The binder covered a mostly helical surface of a Polymerase X family protein from the Parcubacteria group. This patch was rich in arginine and lysine, with an exposed phenylalanine among the charges and short glycine-containing loops alongside.

Target sequence: MVDYAINREIAELFRQKAEQFRSKQGESSFFRARAYTRAADAIDHLEESLSDMYRRSWIAGMQKIDGIGPRIARDIERELVRRGITR

Starting minibinder, 92 residues: SMTLVEHLLDAVRRFRESGDAERAAREGYERLKAANPGNPALGEAAFEAFLEVLRAARRYVKAGKSDFEAFEMGLGDLPDDPQLERLEEALR

Computed backbone of the complex, before any changes:
């Protein structure tokens, strides 16, 4: 597994978000937490940095990743933009 | 009695069988209402929240994910909005 700093950092942010949902009561929050954990795991297994992927294909490339749909891809985009990573 | 999540999972399964997310959502919501007669939380906003989950799960059902995975991934795509949590609590 190749370690890309941006991938690791975004995966860590998503695991923090998953933990926030786990701290809430209710089954729906538990399932939301699982969705973010799944996305973090997918990011950890990528063979390309999210930065390079975004520069090449924008948000559309990220949505092809199993576990990453339109909303989670926009969350990644928001974080990349916040860090100054643009096309 | 079935929880909100159990009702939603059943609705995802029925969508997989019928292919019609709006119909599955309405039929599933009517079953939820029948199981919770007179509950004031079960109005139009609650139906819209129910339908939003089914629509979010739809893309993953079409991609071949299991009912459980499609529900889980669909919820991850929804906004961080407490509407579903409020509905869940109201049915407790």
């Amino acid at each position: 597994m190749v370690d890309y700093a941006i991938n690791r950092e975004i995966a860590e942010l998503f695991r923090q978000k998953a933990e926030q949902f786990r701290s809430k009561q209710g089954e729906s929050s538990f399932f939301r937490a699982r969705a973010y954990t799944r996305a973090a795991d997918a990011i950890d297994h990528l063979e390309e940095s999210l930065s390079d992927m975004y520069r090449r294909s924008w948000i559309a490339g990220m949505q092809k990743i199993d576990g990453i749909g339109p909303r989670i891809a926009r969350d990644i985009e928001r974080e990349l933009v916040r860090r100054g990573i643009t096309r | 009695s079935m929880t909100l999540v159990e009702h939603l999972l059943d609705a995802v399964r029925r969508f997989r069988e019928s292919g019609d997310a709006e119909r599955a959502a309405r039929e599933g919501y009517e079953r939820l209402k029948a199981a919770n007669p007179g509950n004031p939380a079960l109005g139009e906003a609650a139906f819209e929240a129910f339908l939003e989950v089914l629509r979010a799960a739809r893309r993953y059902v079409k991609a071949g994910k299991s009912d459980f995975e499609a529900f889980e991934m669909g919820l991850g795509d929804l906004p961080d909005d407490p509407q579903l949590e409020r509905l869940e609590e109201a049915l407790r």

All structures and binding effects here were model predictions, so experiments might show something different.

The starting binder laid its fourth helix across target Phe31, Arg34 and Ala35. The following loop met target Arg32, and the fifth helix reached the target stretch from Lys24 to Ser29. Each mutation was made on the best binder so far, called the working design, and compared with it.

## Design 1: Glu88→Asp

Glu88→Asp was worth a look, because it impaired predicted binding. In the binder's fifth helix, Glu88 had packed against target Gly26 and Glu27 and hydrogen-bonded to Ser28 and the Glu27 and Ser28 backbone. The mutant could not be placed reliably. Aspartate kept the charge but probably lacked the reach.

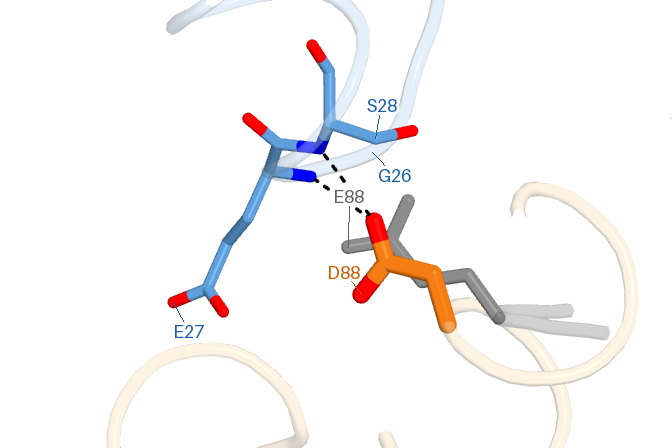
Glu88→Asp, with the old side chain in gray, the new in orange, and target Gly26, Glu27 and Ser28 in blue. The close-ups each come from a single predicted structure, whose polar contacts are dashed; the description keeps to bonds found in a majority of the models.

## Design 2: Gly76→Leu

Gly76→Leu on the binder sent predicted binding down versus the working design. Gly76, in the fourth helix, had only grazed target Ala35, Tyr36, Arg71 and Ile72. No dependable binding mode emerged with leucine, which may have been too bulky for that space.

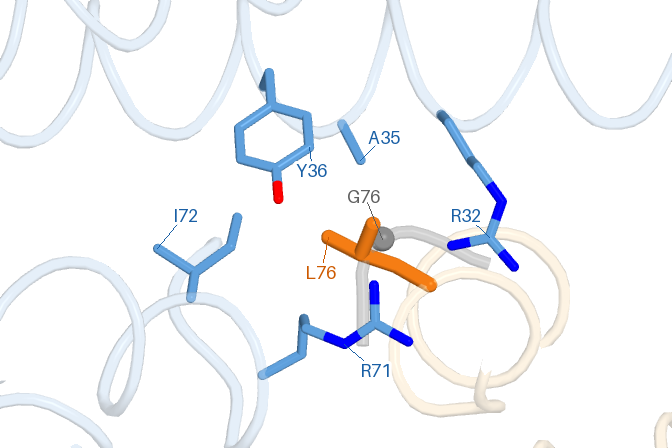
Gly76→Leu beside target Arg32, Ala35, Tyr36, Arg71 and Ile72.

## Design 3: Glu85→Asp

Glu85→Asp was about neutral for modelled binding. Glu85, in the fifth helix, had packed and formed a salt bridge with target Lys24 and hydrogen-bonded to Ser29, whereas aspartate merely brushed Ser28. Those interactions appeared dispensable, although new packing by binder Leu75 and Glu88 might have compensated. Glu85 stayed.

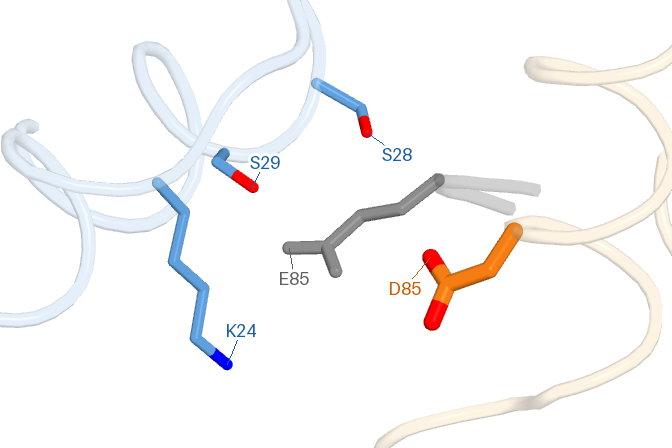
Glu85→Asp with target Lys24, Ser28 and Ser29.

## Design 4: Glu88→Lys

Following Glu88→Lys, the complex was predicted to be less stable, and its arrangement became uncertain. Lysine's charged amine cannot accept hydrogen bonds from the backbone of target Glu27 and Ser28, which likely outweighed any attraction to the Glu27 side chain.

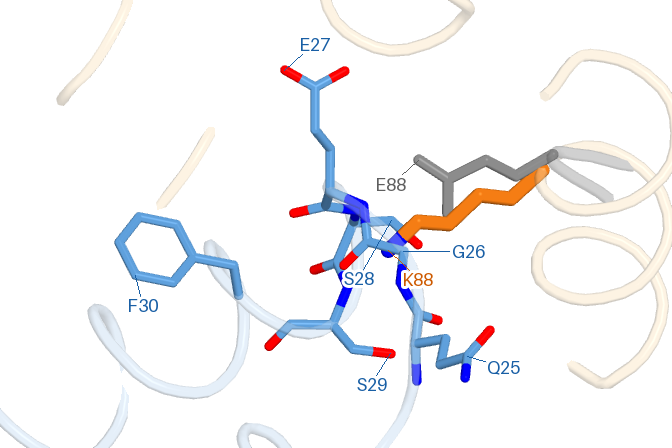
Glu88→Lys overlaid on the working design's pose, near target Gln25 through Phe30.

## Design 5: Glu88→Thr

Glu88→Thr deserved attention because it weakened computed binding. No trustworthy pose was found. Threonine can form hydrogen bonds, but its short, branched, neutral side chain seemed a poor substitute for a carboxylate extending to the target backbone.

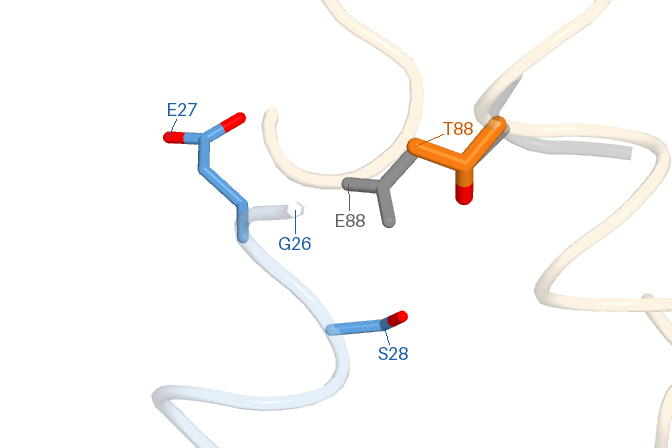
Glu88→Thr superimposed on the working design's pose, with target Gly26, Glu27 and Ser28.

## Design 6: Pro79→Glu

Pro79→Glu on the binder moved predicted binding up, and it was carried forward. This loop residue kept its backbone hydrogen bond to target Arg32. Elsewhere, binder Asp80 gained a salt bridge to target Arg71 and binder Glu88 packed against target Ser28, while binder Glu85 lost some contact. Removing proline may have let the loop settle, and the extra negative charge plausibly suited the nearby arginines.

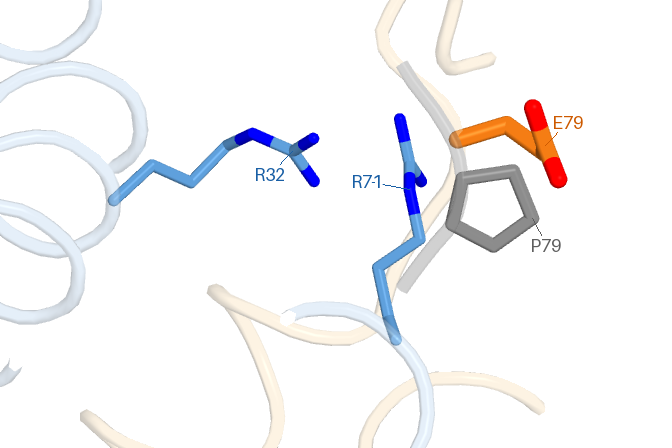
Pro79→Glu with target Arg32 and Arg71.

## Design 7: Leu78→Gln

Leu78→Gln was unfavorable for modelled binding. In the same binder loop, Leu78 had hydrogen-bonded through its backbone to target Arg32 and Arg71, and the mutant had no clear placement. Glutamine offers the same backbone groups, so the contacts did not explain the loss.

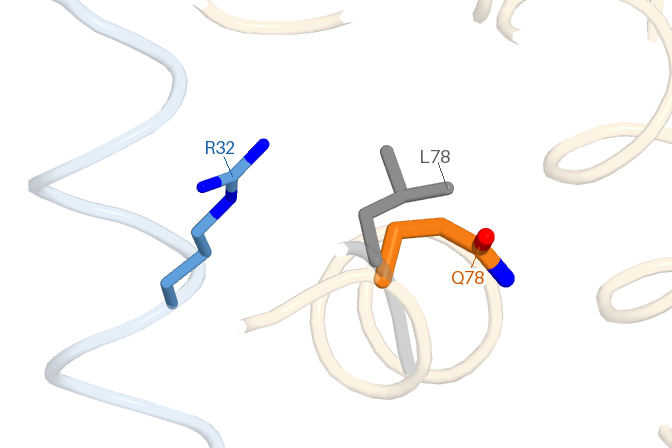
Leu78→Gln next to target Arg32.

## Design 8: Asp77→Val

Following Asp77→Val, the predicted complex was far less stable. Asp77, at the end of the binder's fourth helix, had only skimmed target Gly69 through Ile72, and the valine variant could not be positioned with confidence. Such light contact explained little, though losing an acid near target Arg71 or straining the helix end could have mattered.

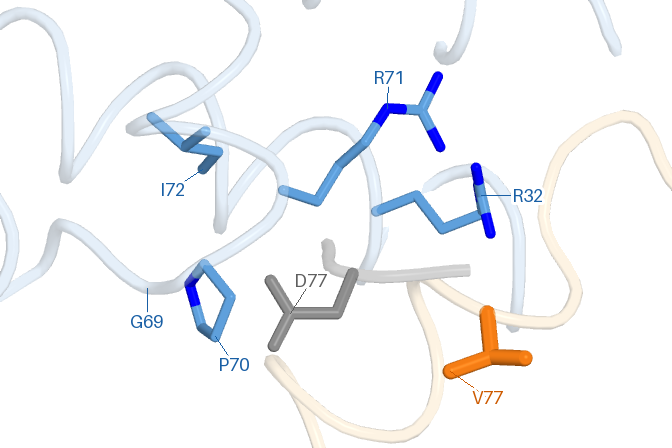
Asp77→Val laid onto the working design's pose, beside target Arg32 and Gly69 through Ile72.

## Design 9: Glu85→Met

Glu85→Met merited a look because it reduced expected binding. Binder Glu85 had still formed its salt bridge to target Lys24, and methionine left the pose unresolved. Since aspartate had lost that bridge harmlessly, general acidity or polarity here probably mattered more than the specific pairing.

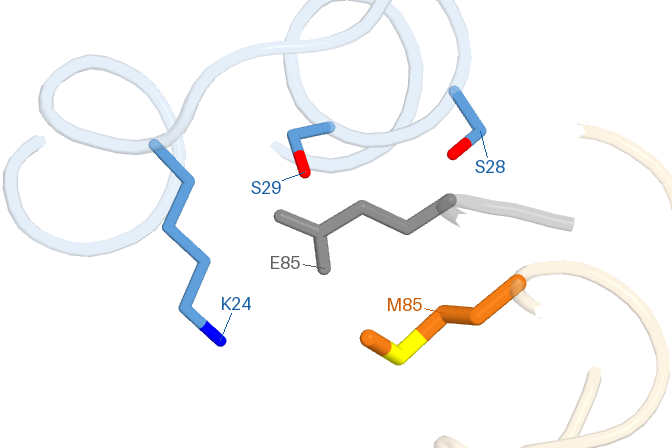
Glu85→Met near target Lys24, Ser28 and Ser29.

## Design 10: Asp80→Glu

With Asp80→Glu on the binder, predicted binding rose, and the mutation joined Glu79 in the working design. The loop aspartate had formed salt bridges with target Lys17, Arg32 and Arg71. Glutamate instead paired with target Lys24 and packed against Phe21 and Arg32. The extra methylene apparently allowed a better fit, even with fewer salt bridges.

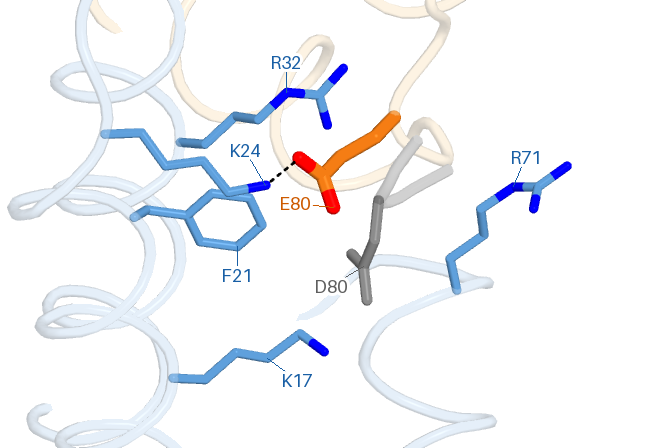
Asp80→Glu among target Lys17, Phe21, Lys24, Arg32 and Arg71.

## Design 11: Phe68→Glu

Phe68→Glu was favorable for computed binding and was kept. In the binder's fourth helix, phenylalanine had rested against target Phe31 and Arg34. Glutamate preserved the Phe31 packing and formed a salt bridge with Arg34. Its methylenes seemingly supplied enough nonpolar contact while its tip complemented the arginine.

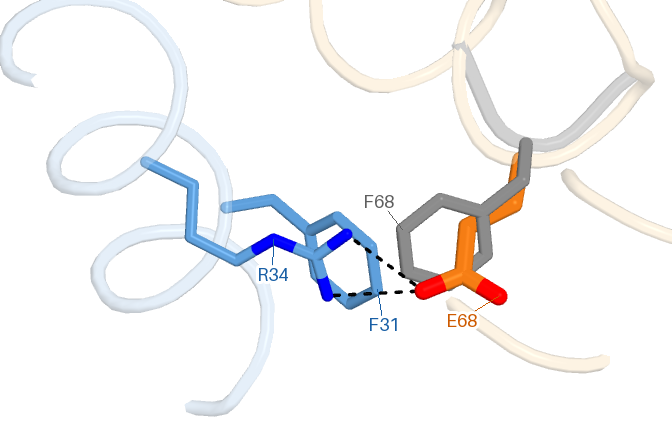
Phe68→Glu with target Phe31 and Arg34.

## Design 12: Glu88→Ser

Following Glu88→Ser, the modelled complex was much less stable. Binder Glu88 had retained its hydrogen bonds to target Glu27 and Ser28, whereas serine yielded no reliable arrangement. A small hydroxyl presumably could neither span the gap nor replace the charge.

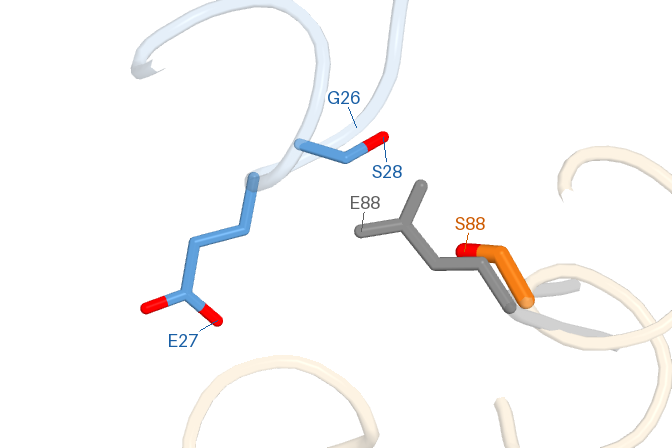
Glu88→Ser overlaid on the working design's pose, near target Gly26, Glu27 and Ser28.

## Design 13: Glu80→Phe

Glu80→Phe was notable because it severely impaired predicted binding. The binder's position became uncertain. A ring might in principle have packed against target Phe21, but it could not replace glutamate's salt bridge to Lys24, and it was probably too bulky or nonpolar for these basic surroundings.

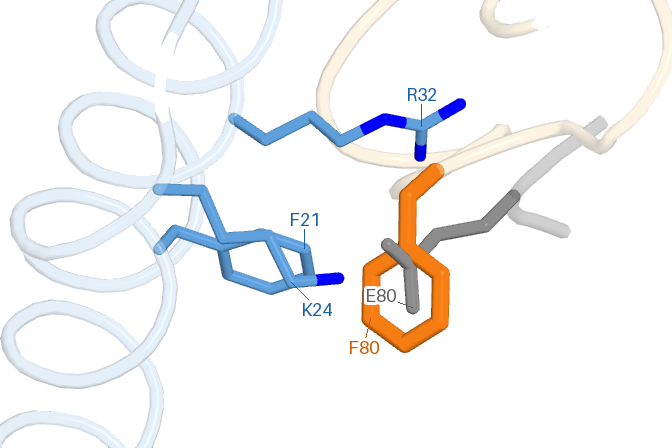
Glu80→Phe superimposed on the working design's pose, with target Phe21, Lys24 and Arg32.

## Design 14: Gly76→Ala

Gly76→Ala on the binder raised predicted binding, and alanine entered the working design. Like glycine, it made only faint contact, now with target Arg32, Ala35 and Arg71, and some packing elsewhere disappeared. The contacts did not account for the gain. Alanine may have steadied the fourth helix while fitting where leucine could not.

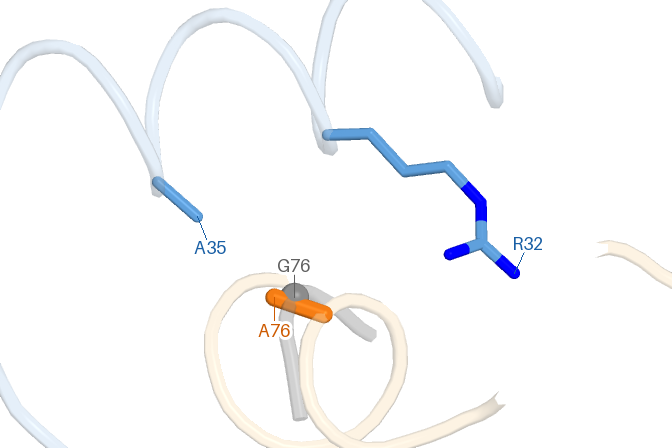
Gly76→Ala beside target Arg32 and Ala35.

## Design 15: Glu68→Met

Glu68→Met was unfavorable for expected binding. Methionine still lay against target Phe31, but the Arg34 salt bridge was gone, and binder Val5 lost its packing with target Ser28. Together with the phenylalanine comparison, this suggested that charge gave glutamate its advantage.

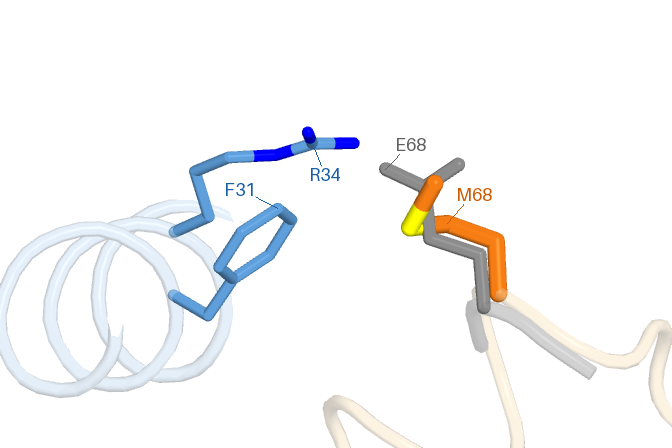
Glu68→Met near target Phe31 and Arg34.

## Design 16: Glu88→Tyr

Following Glu88→Tyr, computed stability of the complex fell sharply, and no convincing pose remained. The large, rigid ring was probably unable to reproduce glutamate's hydrogen bonds to target Glu27 and Ser28, despite carrying a hydroxyl.

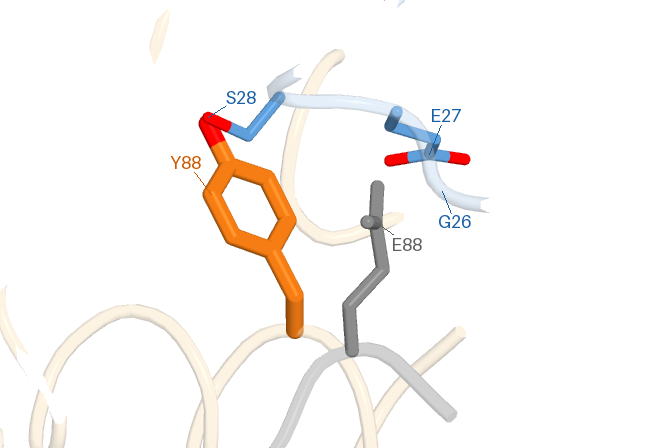
Glu88→Tyr with target Gly26, Glu27 and Ser28.

## Design 17: Glu88→Gln

Glu88→Gln was worth examining because it greatly weakened predicted binding. Glutamine packed against target Glu27 and kept the bond to the Ser28 backbone, but lost those to the Glu27 backbone and Ser28 side chain. With length nearly unchanged, this pointed to a need for the carboxylate itself, even beside the acidic Glu27.

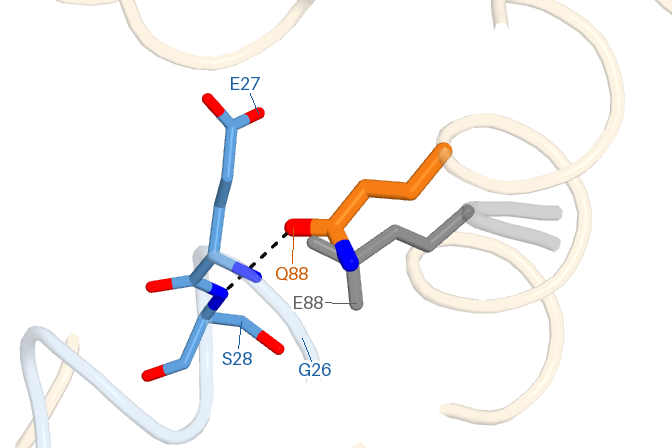
Glu88→Gln beside target Gly26, Glu27 and Ser28.

## Design 18: Leu75→Arg

Leu75→Arg on the binder put predicted binding far below the working design's. Leu75, in the fourth helix, had nestled against target Ser28 and Arg32, with a hydrogen bond from its backbone to Arg32. The mutant had no credible placement, plausibly because arginine brought crowding and positive charge next to Arg32.

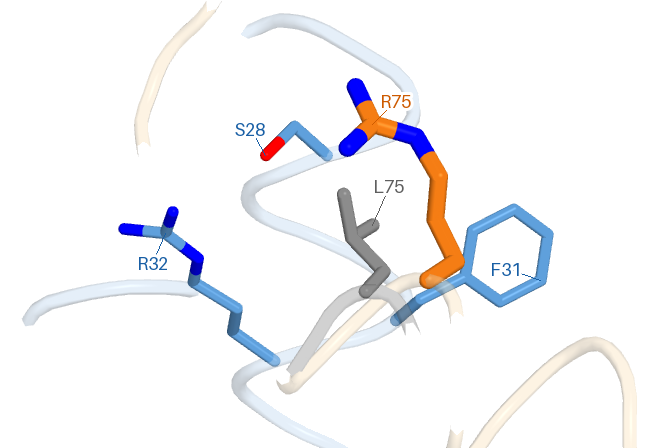
Leu75→Arg with target Ser28, Phe31 and Arg32.

## The resulting binder

The best overall was design 14, which carried Phe68→Glu + Gly76→Ala + Pro79→Glu + Asp80→Glu and was predicted to bind far better than the start.

Final sequence: SMTLVEHLLDAVRRFRESGDAERAAREGYERLKAANPGNPALGEAAFEAFLEVLRAARRYVKAGKSDEEAFEMGLADLEEDPQLERLEEALR

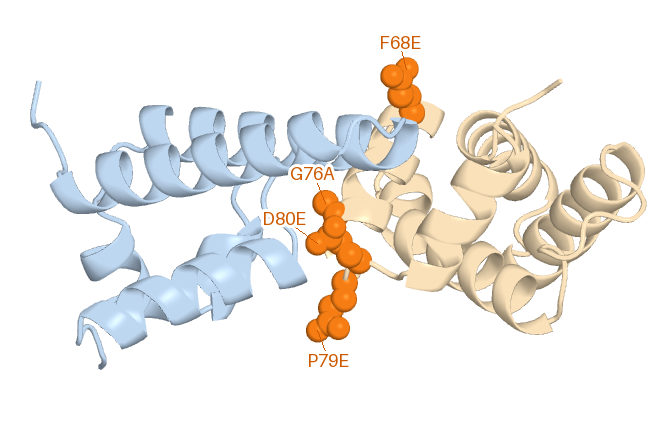
The whole final complex, with the target pale blue, the binder pale orange, and side chains differing from the start as orange spheres.

The predictions favored acidic binder side chains with enough reach to meet this basic surface: Glu68 at target Arg34, Glu80 at target Lys24 and Phe21, and Glu79 beside target Arg71. Binder Glu88, holding the backbone of target Glu27 and Ser28, outperformed every replacement tried. Position 85 accepted either acid, and position 76 did best with a small alanine.

Binder Leu75 packed against target Arg32, which also bonded to the binder backbone at positions 75, 78 and 79. Binder Val5, Phe71 and Glu72 covered target Phe31, and binder Glu69 and Glu72 paired with target Arg38, although those four positions were never varied.

The predictions argued against removing the acid at binder positions 68, 77, 80, 85 or 88, putting leucine's bulk at 76, and exchanging Leu75 for arginine or Leu78 for glutamine.